Mutating an antibody Fv against a metallopeptidase family protein

The target is a metallopeptidase family protein from the Terrabacteria group.

Target sequence: MFSPSQITLDDFQELVEEALLTLPDEISSVMDNVAVTVAEHPSAAQRRAVRLKPGQALYGLYQGVPLTRRATNYGMVPPDRITIFMYPMVYNHHTPEAIRRQVRRTVLHEIGHHFGMDEDHLRRLGY

Starting Fv, numbered sequentially along each chain: VH: EVQLVESGGGLVQPGGSLRLSCAASGYSFSSHAMNWVRQAPGKGLEWVGMIIILINKTRYNQKFKDRFTISVDKSKNTLYLQMNSLRAEDTAVYYCARLKVLDDQIVSDYWGQGTLVTVSS VL: DIQMTQSPSSLSASVGDRVTITCRASKTINNALAWYQQKPGKAPKLLIYSASSLYSGVPSRFSGSGSGTDFTLTISSLQPEDFATYYCQQSYSRTFTFGQGTKVEIK

Co-folded model of the target and the binder:
Amino acid sequence: MFSPSQITLDDFQELVEEALLTLPDEISSVMDNVAVTVAEHPSAAQRRAVRLKPGQALYGLYQGVPLTRRATNYGMVPPDRITIFMYPMVYNHHTPEAIRRQVRRTVLHEIGHHFGMDEDHLRRLGY
Amino acid sequence: EVQLVESGGGLVQPGGSLRLSCAASGYSFSSHAMNWVRQAPGKGLEWVGMIIILINKTRYNQKFKDRFTISVDKSKNTLYLQMNSLRAEDTAVYYCARLKVLDDQIVSDYWGQGTLVTVSS
Amino acid sequence: DIQMTQSPSSLSASVGDRVTITCRASKTINNALAWYQQKPGKAPKLLIYSASSLYSGVPSRFSGSGSGTDFTLTISSLQPEDFATYYCQQSYSRTFTFGQGTKVEIK
Repeated sequence: MFSPSQITLDDFQELVEEALLTLPDEISSVMDNVAVTVAEHPSAAQRRAVRLKPGQALYGLYQGVPLTRRATNYGMVPPDRITIFMYPMVYNHHTPEAIRRQVRRTVLHEIGHHFGMDEDHLRRLGY
Repeated sequence: EVQLVESGGGLVQPGGSLRLSCAASGYSFSSHAMNWVRQAPGKGLEWVGMIIILINKTRYNQKFKDRFTISVDKSKNTLYLQMNSLRAEDTAVYYCARLKVLDDQIVSDYWGQGTLVTVSS
Repeated sequence: DIQMTQSPSSLSASVGDRVTITCRASKTINNALAWYQQKPGKAPKLLIYSASSLYSGVPSRFSGSGSGTDFTLTISSLQPEDFATYYCQQSYSRTFTFGQGTKVEIK
């Protein structure tokens, strides 16, 4: 167990990388062209894009064009991105194991919904 | 079944270069990490480095960071080790191994048979 | 880097003996310790992960214990097929490290 004040962004990135190794194959197989990044906090633009309410935590955000729209100009569009936010995560989860589990849940949710999976499907994958 | 087959080993002169390959089959290549481990004749195991294939992220034993490069070709399910500026002490059997997370530990759960690299004039 | 020191470097034992091999880390690695077995001319095989968890298909005569810096692999009743070299490995840090190995010879 560690405190949020003792974790660096590099430490957090390592936990995120390790969590990605626990993803179900169905999810990891569709992530080949998805960039995974970390940030300390959501930007103001990111908070506005999801209409984040005061007091709500945002653990991650998928930004990109749905696959059905992408088929017409895929080579001219930047890679999709998922950003995992450190401080929302570490203030609410206080062990490496808990953080890895929450990262996994966040990625399942963001990726699953982007690729059209409903909540029942996500639940079967372990969400 | 999971199979890992190394190739590309052989005799090379000091200062030379060599690229090793590890062909993987029987599992979802992109959803795992992989690493290279070497063993000099009569010696113990030495970790060379790893790649998290999903995000193309590498980590290296600092001893090798400027001379060895790990990469993948996802379309061929193949892991590579590019070795440059080879020295006699790089003579070893080179193993590729699949990495998996078990109970929050990263371990090598499947290994190839190894390929021998001999660096000698 | 975290250094891993195994003891002894080698040992000879008879079939049926209880064999104990130790591994010490230079810094705490909590329970992020694995044991591998390597027979002559073969690739290593995973035996134990997370210090004490038995990998699938590994005989129950193998067991692991310890946490922090001091770890032990035990073979409760040595069998002829257990002659091999045993390696501990930490995967707590960004860079993994192996112990130098312990060769177990059947007398």

Every structure here is modelled, and every effect on binding comes from a computed interface score rather than a measurement.

1. What does heavy-chain Ile52→Thr do? It brings a predicted gain and becomes the incumbent. The starting Fv has no reliable placement on the target, whereas Thr52, in CDR-H2, rests against target Glu17 and hydrogen-bonds to it. A small polar side chain probably suits this acidic neighbour better than a hydrocarbon does.

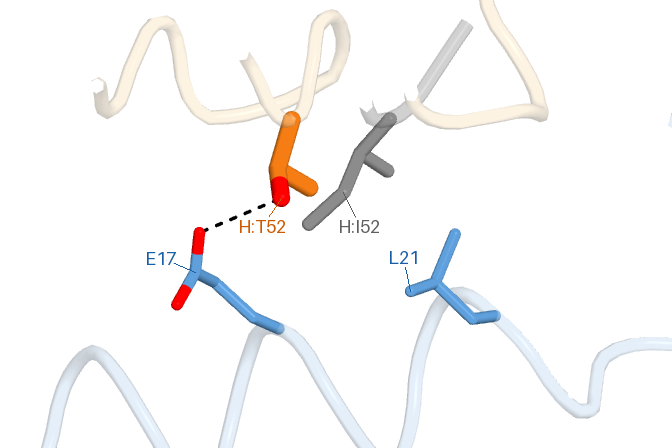
Heavy-chain Ile52→Thr, with the old side chain in gray, the new in orange, and target Glu17 and Leu21 in blue. The close-ups each come from a single predicted structure, whose polar contacts are dashed; the text counts only contacts that most of the models share.

2. How do heavy-chain Leu102→Asp and Asp103→Asn fare? Predicted affinity decreases sharply, and the incumbent stays. Neither original CDR-H3 residue contacts the target steadily, so contacts do not explain why the variant lacks a dependable pose.

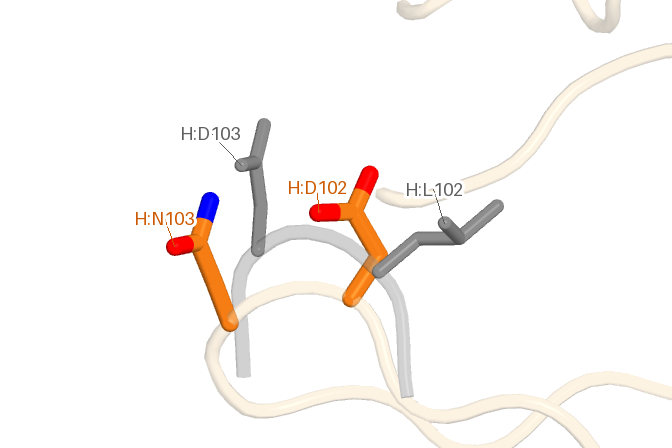
Heavy-chain Leu102→Asp and Asp103→Asn, with no target residue near enough to draw.

3. What follows from heavy-chain Lys57→Met? The variant is far inferior by the score and is dropped. Lys57 in CDR-H2 lies against target Gln13 and Glu17; with methionine, the binding mode becomes uncertain. This polar, acidic patch may be a poor home for a nonpolar side chain.

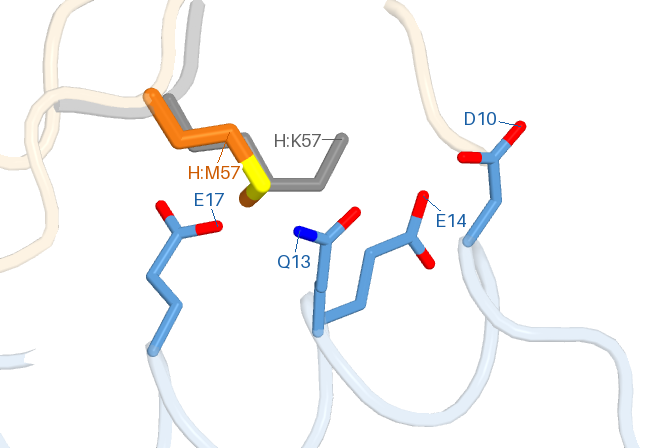
Heavy-chain Lys57→Met beside target Asp10, Gln13, Glu14 and Glu17.

4. What about heavy-chain Ser28→Val, Leu102→Asp and Asp104→His? They cause a large predicted loss and are set aside. In the incumbent, Ser28 of CDR-H1 hydrogen-bonds to target Asp32, while the other two residues have no steady partner. The variant cannot be placed reliably, and no single mutation can be blamed.

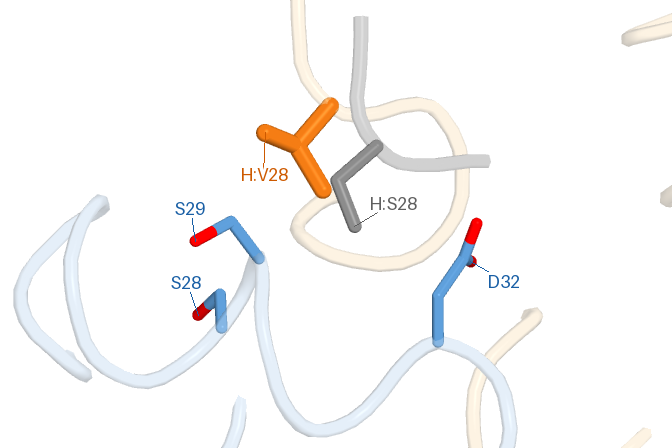
Heavy-chain Ser28→Val near target Ser28, Ser29 and Asp32.

5. How does CDR-H3 respond to heavy-chain Leu99→Gly, Asp103→Asn and Asp104→His? Predicted affinity increases, and all three carry forward. None of the old residues touches the target consistently, and of the new ones only His104 grazes it, at Arg100. So faint a contact explains little; altered loop shape or reduced negative charge near an acidic target might contribute.

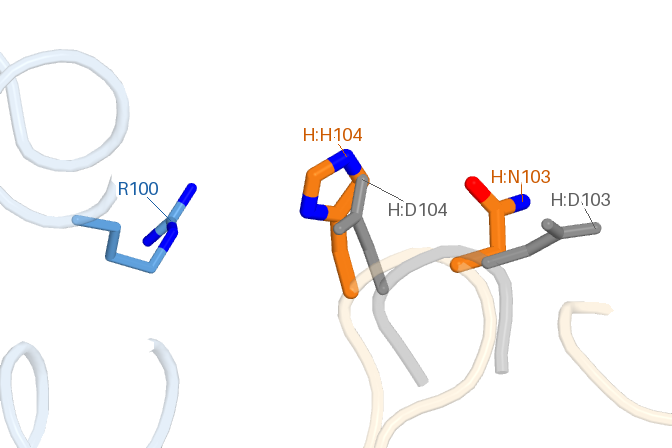
Heavy-chain Asp104→His and Asp103→Asn with target Arg100.

6. What happens with heavy-chain Ala33→Leu, Thr52→His and Ile55→Tyr? They are expected to reduce affinity greatly, so the incumbent stands. Ala33 and Thr52 sit against target Leu21, Thr52 also hydrogen-bonds to target Glu17, and Ile55 meets target Val16. All three replacements are larger, so crowding may be why no convincing pose emerges.

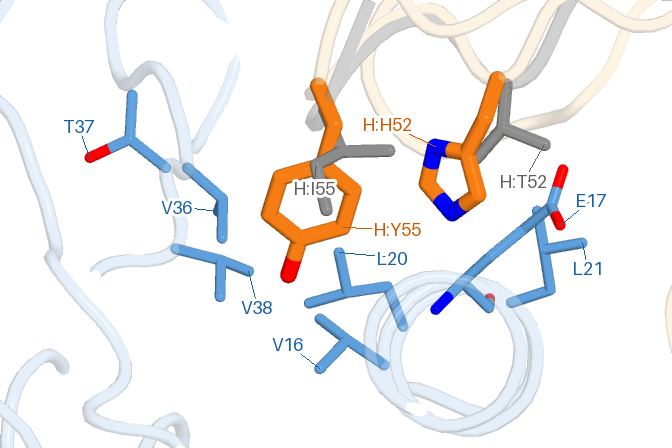
Heavy-chain Ile55→Tyr and Thr52→His, overlaid on the earlier pose, near target Val16, Glu17, Leu20, Leu21 and Val36.

7. Where do heavy-chain Thr52→Lys and Leu54→Phe lead? They produce a large predicted loss and are discarded. Thr52 contacts target Glu17 and Leu21, while Leu54 nestles against target Leu20 and Met31 and shares a backbone hydrogen bond with target Val36. Although lysine complements glutamate and phenylalanine remains hydrophobic, the placement becomes doubtful, perhaps for lack of room.

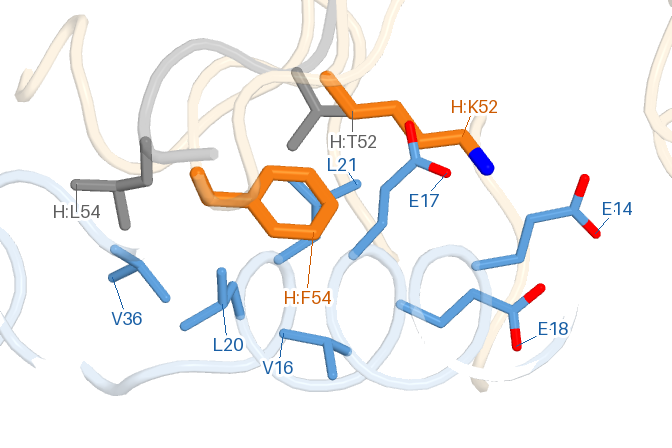
Heavy-chain Leu54→Phe and Thr52→Lys, overlaid on the earlier pose, near target Glu17, Leu20, Leu21 and Val36.

8. What is the effect of heavy-chain Ser31→Ala, Thr52→Glu and Leu54→Asn? Predicted affinity decreases steeply, leaving the incumbent in place. Its Ser31 touches target Ser28, but the variant has no trustworthy pose to compare. Glu52 could repel target Glu17, and Asn54 would bring a polar amide to hydrophobic target Leu20 and Met31.

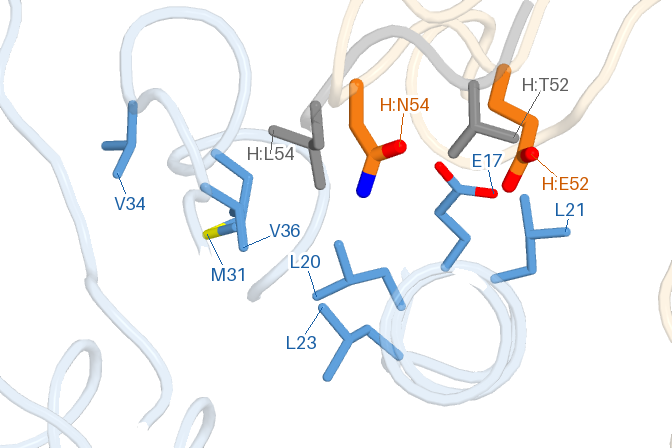
Heavy-chain Leu54→Asn and Thr52→Glu among target Glu17, Leu20, Leu21, Met31 and Val36.

9. How does heavy-chain Ser30→Trp compare? It is inferior by the score and is not kept. Ser30 in CDR-H1 hydrogen-bonds to target Asp32; tryptophan instead spreads over target Ser28, Ser29, Met31 and Asp32. The broader contact apparently does not repay the lost hydrogen bond.

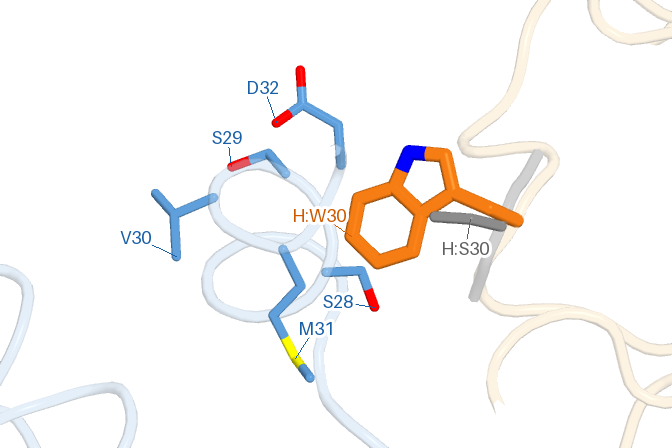
Heavy-chain Ser30→Trp beside target Ser28, Ser29, Met31 and Asp32.

10. What does heavy-chain Arg59→Ser change? Predicted affinity is about the same, and the incumbent keeps Arg59. This CDR-H2 arginine forms a salt bridge with target Glu17, whereas serine makes no lasting contact. Heavy-chain Lys57 and light-chain Arg94 now pair with Glu17, which may compensate. Arg94 also gives up its salt bridges to target Asp11 and Glu14 and hydrogen-bonds to the Glu14 backbone.

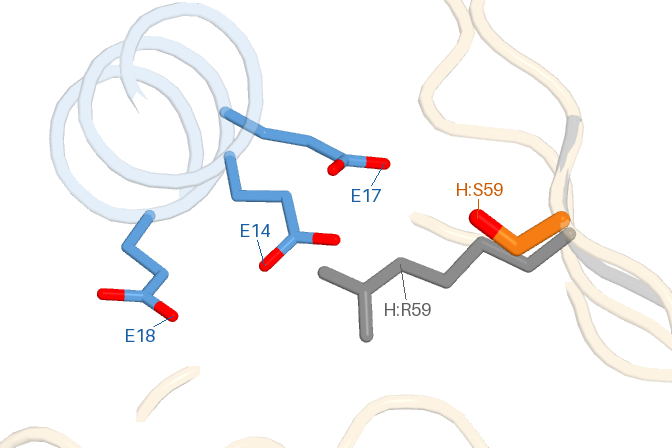
Heavy-chain Arg59→Ser with target Glu14, Glu17 and Glu18.

11. What comes of heavy-chain Ser28→Val with Lys57→Ser? The pair is expected to enhance affinity and makes the new incumbent. Position 28 trades hydrogen bonds to target Asp32 and the target Ser28 backbone for packing against target Asp25, Ser28 and Ser29. Position 57 exchanges a salt bridge with target Asp10 for hydrogen bonds to target Gln13 and Glu17. Elsewhere, heavy-chain Ser30 and Lys74 gain bonds to the target backbone, while Thr52 loses its bond to Glu17. Either mutation, or both, could be responsible.

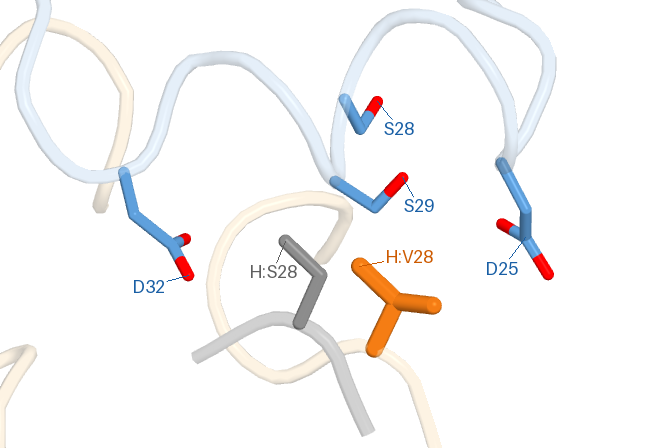
Heavy-chain Ser28→Val beside target Asp25, Ser28, Ser29 and Asp32.

12. How do heavy-chain Val28→Thr, Thr52→Ile and Ser57→Gln perform? The variant is far inferior by the score and goes no further. Its pose is unresolved. Threonine adds polarity where Val28 meets target Asp25, Ser28 and Ser29, and glutamine may be too long to copy the bonds from Ser57 to target Gln13 and Glu17. Ile52 reverses the first predicted gain, making it a plausible suspect.

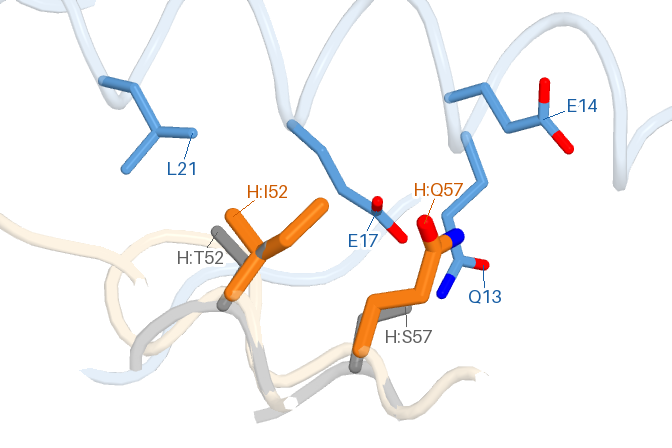
Heavy-chain Ser57→Gln and Thr52→Ile, overlaid on the earlier pose, near target Gln13, Glu14, Glu17 and Leu21.

13. What results from heavy-chain Ser31→Glu, Val101→Glu and His104→Lys? A large predicted loss follows, and the incumbent remains. Ser31 hydrogen-bonds to target Asp25, Val101 leans on target Leu21, and His104 brushes target Arg100. The mutations would set like charges together at two sites and a charge against leucine at the other, possibly explaining why no clear binding mode survives.

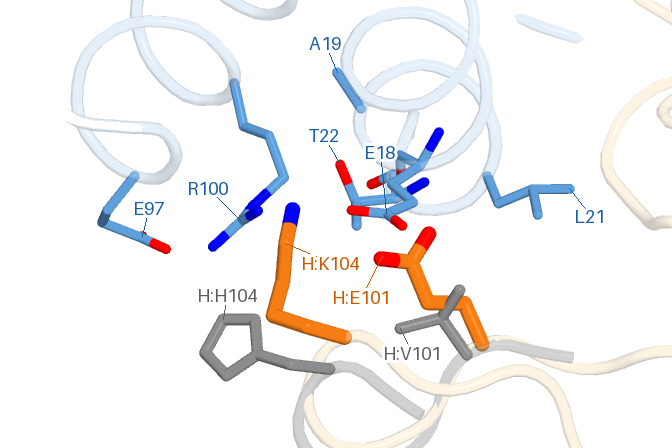
Heavy-chain His104→Lys and Val101→Glu, overlaid on the earlier pose, near target Glu18, Leu21, Thr22, Glu97 and Arg100.

14. And heavy-chain Ser31→Leu with Ser57→Thr? Predicted affinity decreases greatly, and neither is retained. The Fv no longer settles reliably on the target. Leucine cannot reproduce the hydrogen bond from Ser31 to target Asp25. Threonine keeps the hydroxyl that Ser57 offers target Gln13 and Glu17, though its extra methyl could interfere.

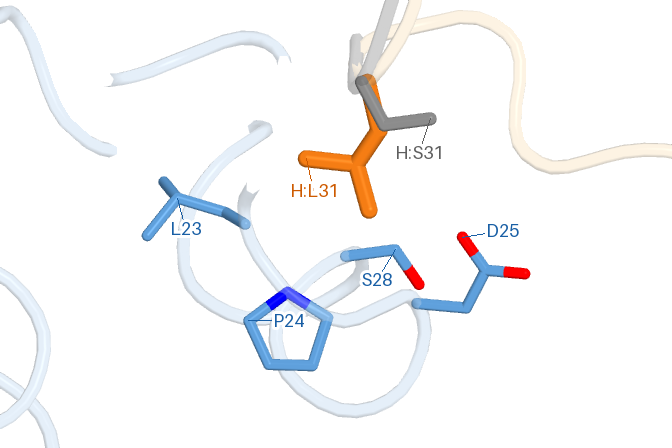
Heavy-chain Ser31→Leu beside target Leu23, Pro24, Asp25 and Ser28.

15. What do heavy-chain Ser30→Tyr, Leu54→Glu and Arg59→Ser do together? They are expected to reduce affinity severely and are dropped. No credible pose remains. In the incumbent, Ser30 hydrogen-bonds to target Asp32 and the target Ser28 backbone, Leu54 covers target Leu20 and Met31, and Arg59 pairs with target Glu17. Ser59 alone is neutral in variant 10, so suspicion falls on bulk at 30 and charge at 54.

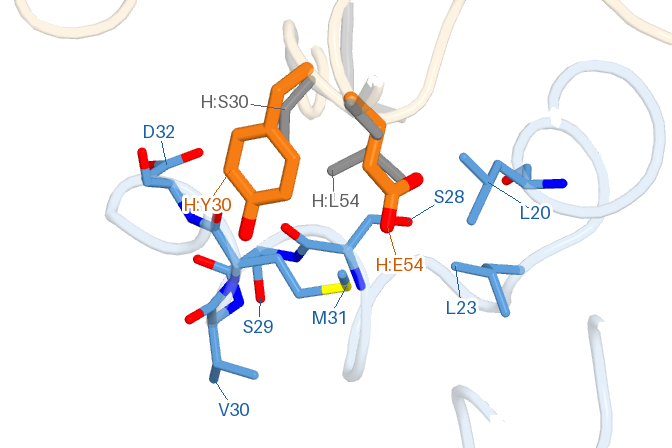
Heavy-chain Leu54→Glu and Ser30→Tyr, overlaid on the earlier pose, near target Leu20, Ser28, Met31 and Asp32.

16. How do heavy-chain His32→Tyr and Val101→Thr fare with light-chain Arg94→Phe? The variant is superior by the score and becomes the incumbent. Like histidine, Tyr32 only skims target Leu21, adding a light touch on target Asp25. Thr101 keeps valine's contact with Leu21, reaches target Thr22 and hydrogen-bonds to the target Glu18 backbone. Phe94 in CDR-L3 replaces a salt bridge to target Glu14 with packing along Glu14, Glu17 and Glu18. Heavy-chain Thr52 also regains its bond to Glu17, and heavy-chain Arg59 adds a salt bridge to target Asp10. The mutations' separate contributions are unknown.

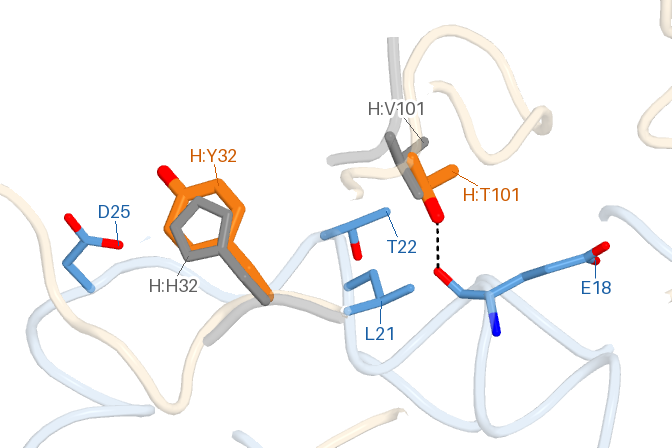
Heavy-chain Val101→Thr and His32→Tyr with target Glu18, Leu21, Thr22 and Asp25.

Variant 16 is the best overall, combining its own mutations with those of variants 1, 5 and 11. It shows a large predicted gain over the start and has a confidently modelled interface.

Final Fv: VH: EVQLVESGGGLVQPGGSLRLSCAASGYVFSSYAMNWVRQAPGKGLEWVGMITILINSTRYNQKFKDRFTISVDKSKNTLYLQMNSLRAEDTAVYYCARGKTLNHQIVSDYWGQGTLVTVSS VL: DIQMTQSPSSLSASVGDRVTITCRASKTINNALAWYQQKPGKAPKLLIYSASSLYSGVPSRFSGSGSGTDFTLTISSLQPEDFATYYCQQSYSFTFTFGQGTKVEIK

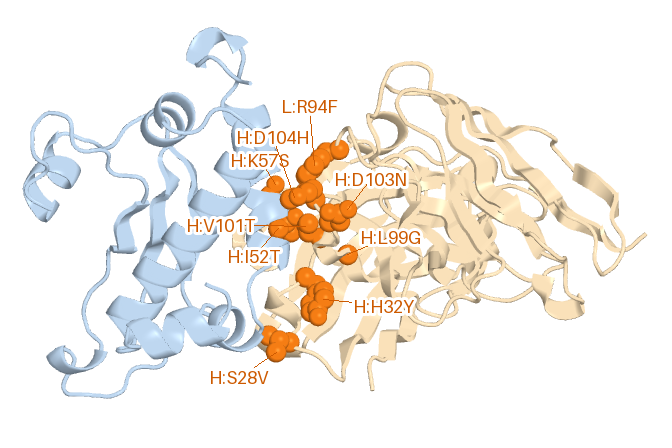
The final complex, with the target pale blue, the binder pale orange, and side chains that differ from the start as orange spheres.

The predictions favor a binder that covers the target's hydrophobic patch and surrounds it with compact hydrogen-bonding groups. On the heavy chain, aliphatic Leu54 and Ile55 together cover target Leu20, Met31 and Val36, while Ala33, Thr52, Lys100, Thr101 and Ile106 gather around target Leu21.

Small hydroxyl side chains suit the polar rim: heavy-chain Ser30 for target Asp32, Ser31 for target Asp25 and Ser28, Thr52 for target Glu17, Ser57 for target Gln13 and Glu17, and Thr101 for the target Glu18 backbone. Of these, only Thr52 yields a predicted gain as a lone mutation. Heavy-chain Val28 and light-chain Phe94 add nonpolar packing. Heavy-chain Arg59 pairs with target Asp10, Glu14 and Glu17, although it appears dispensable in an earlier design with other basic residues nearby.

The predictions disfavor tryptophan at heavy-chain 30 and methionine at 57. Less certainly, because the mutations come in groups, they also argue against larger residues at heavy-chain 31, 33, 52 and 55, polar or aromatic replacements for Leu54, and new acidic side chains facing this already acidic surface.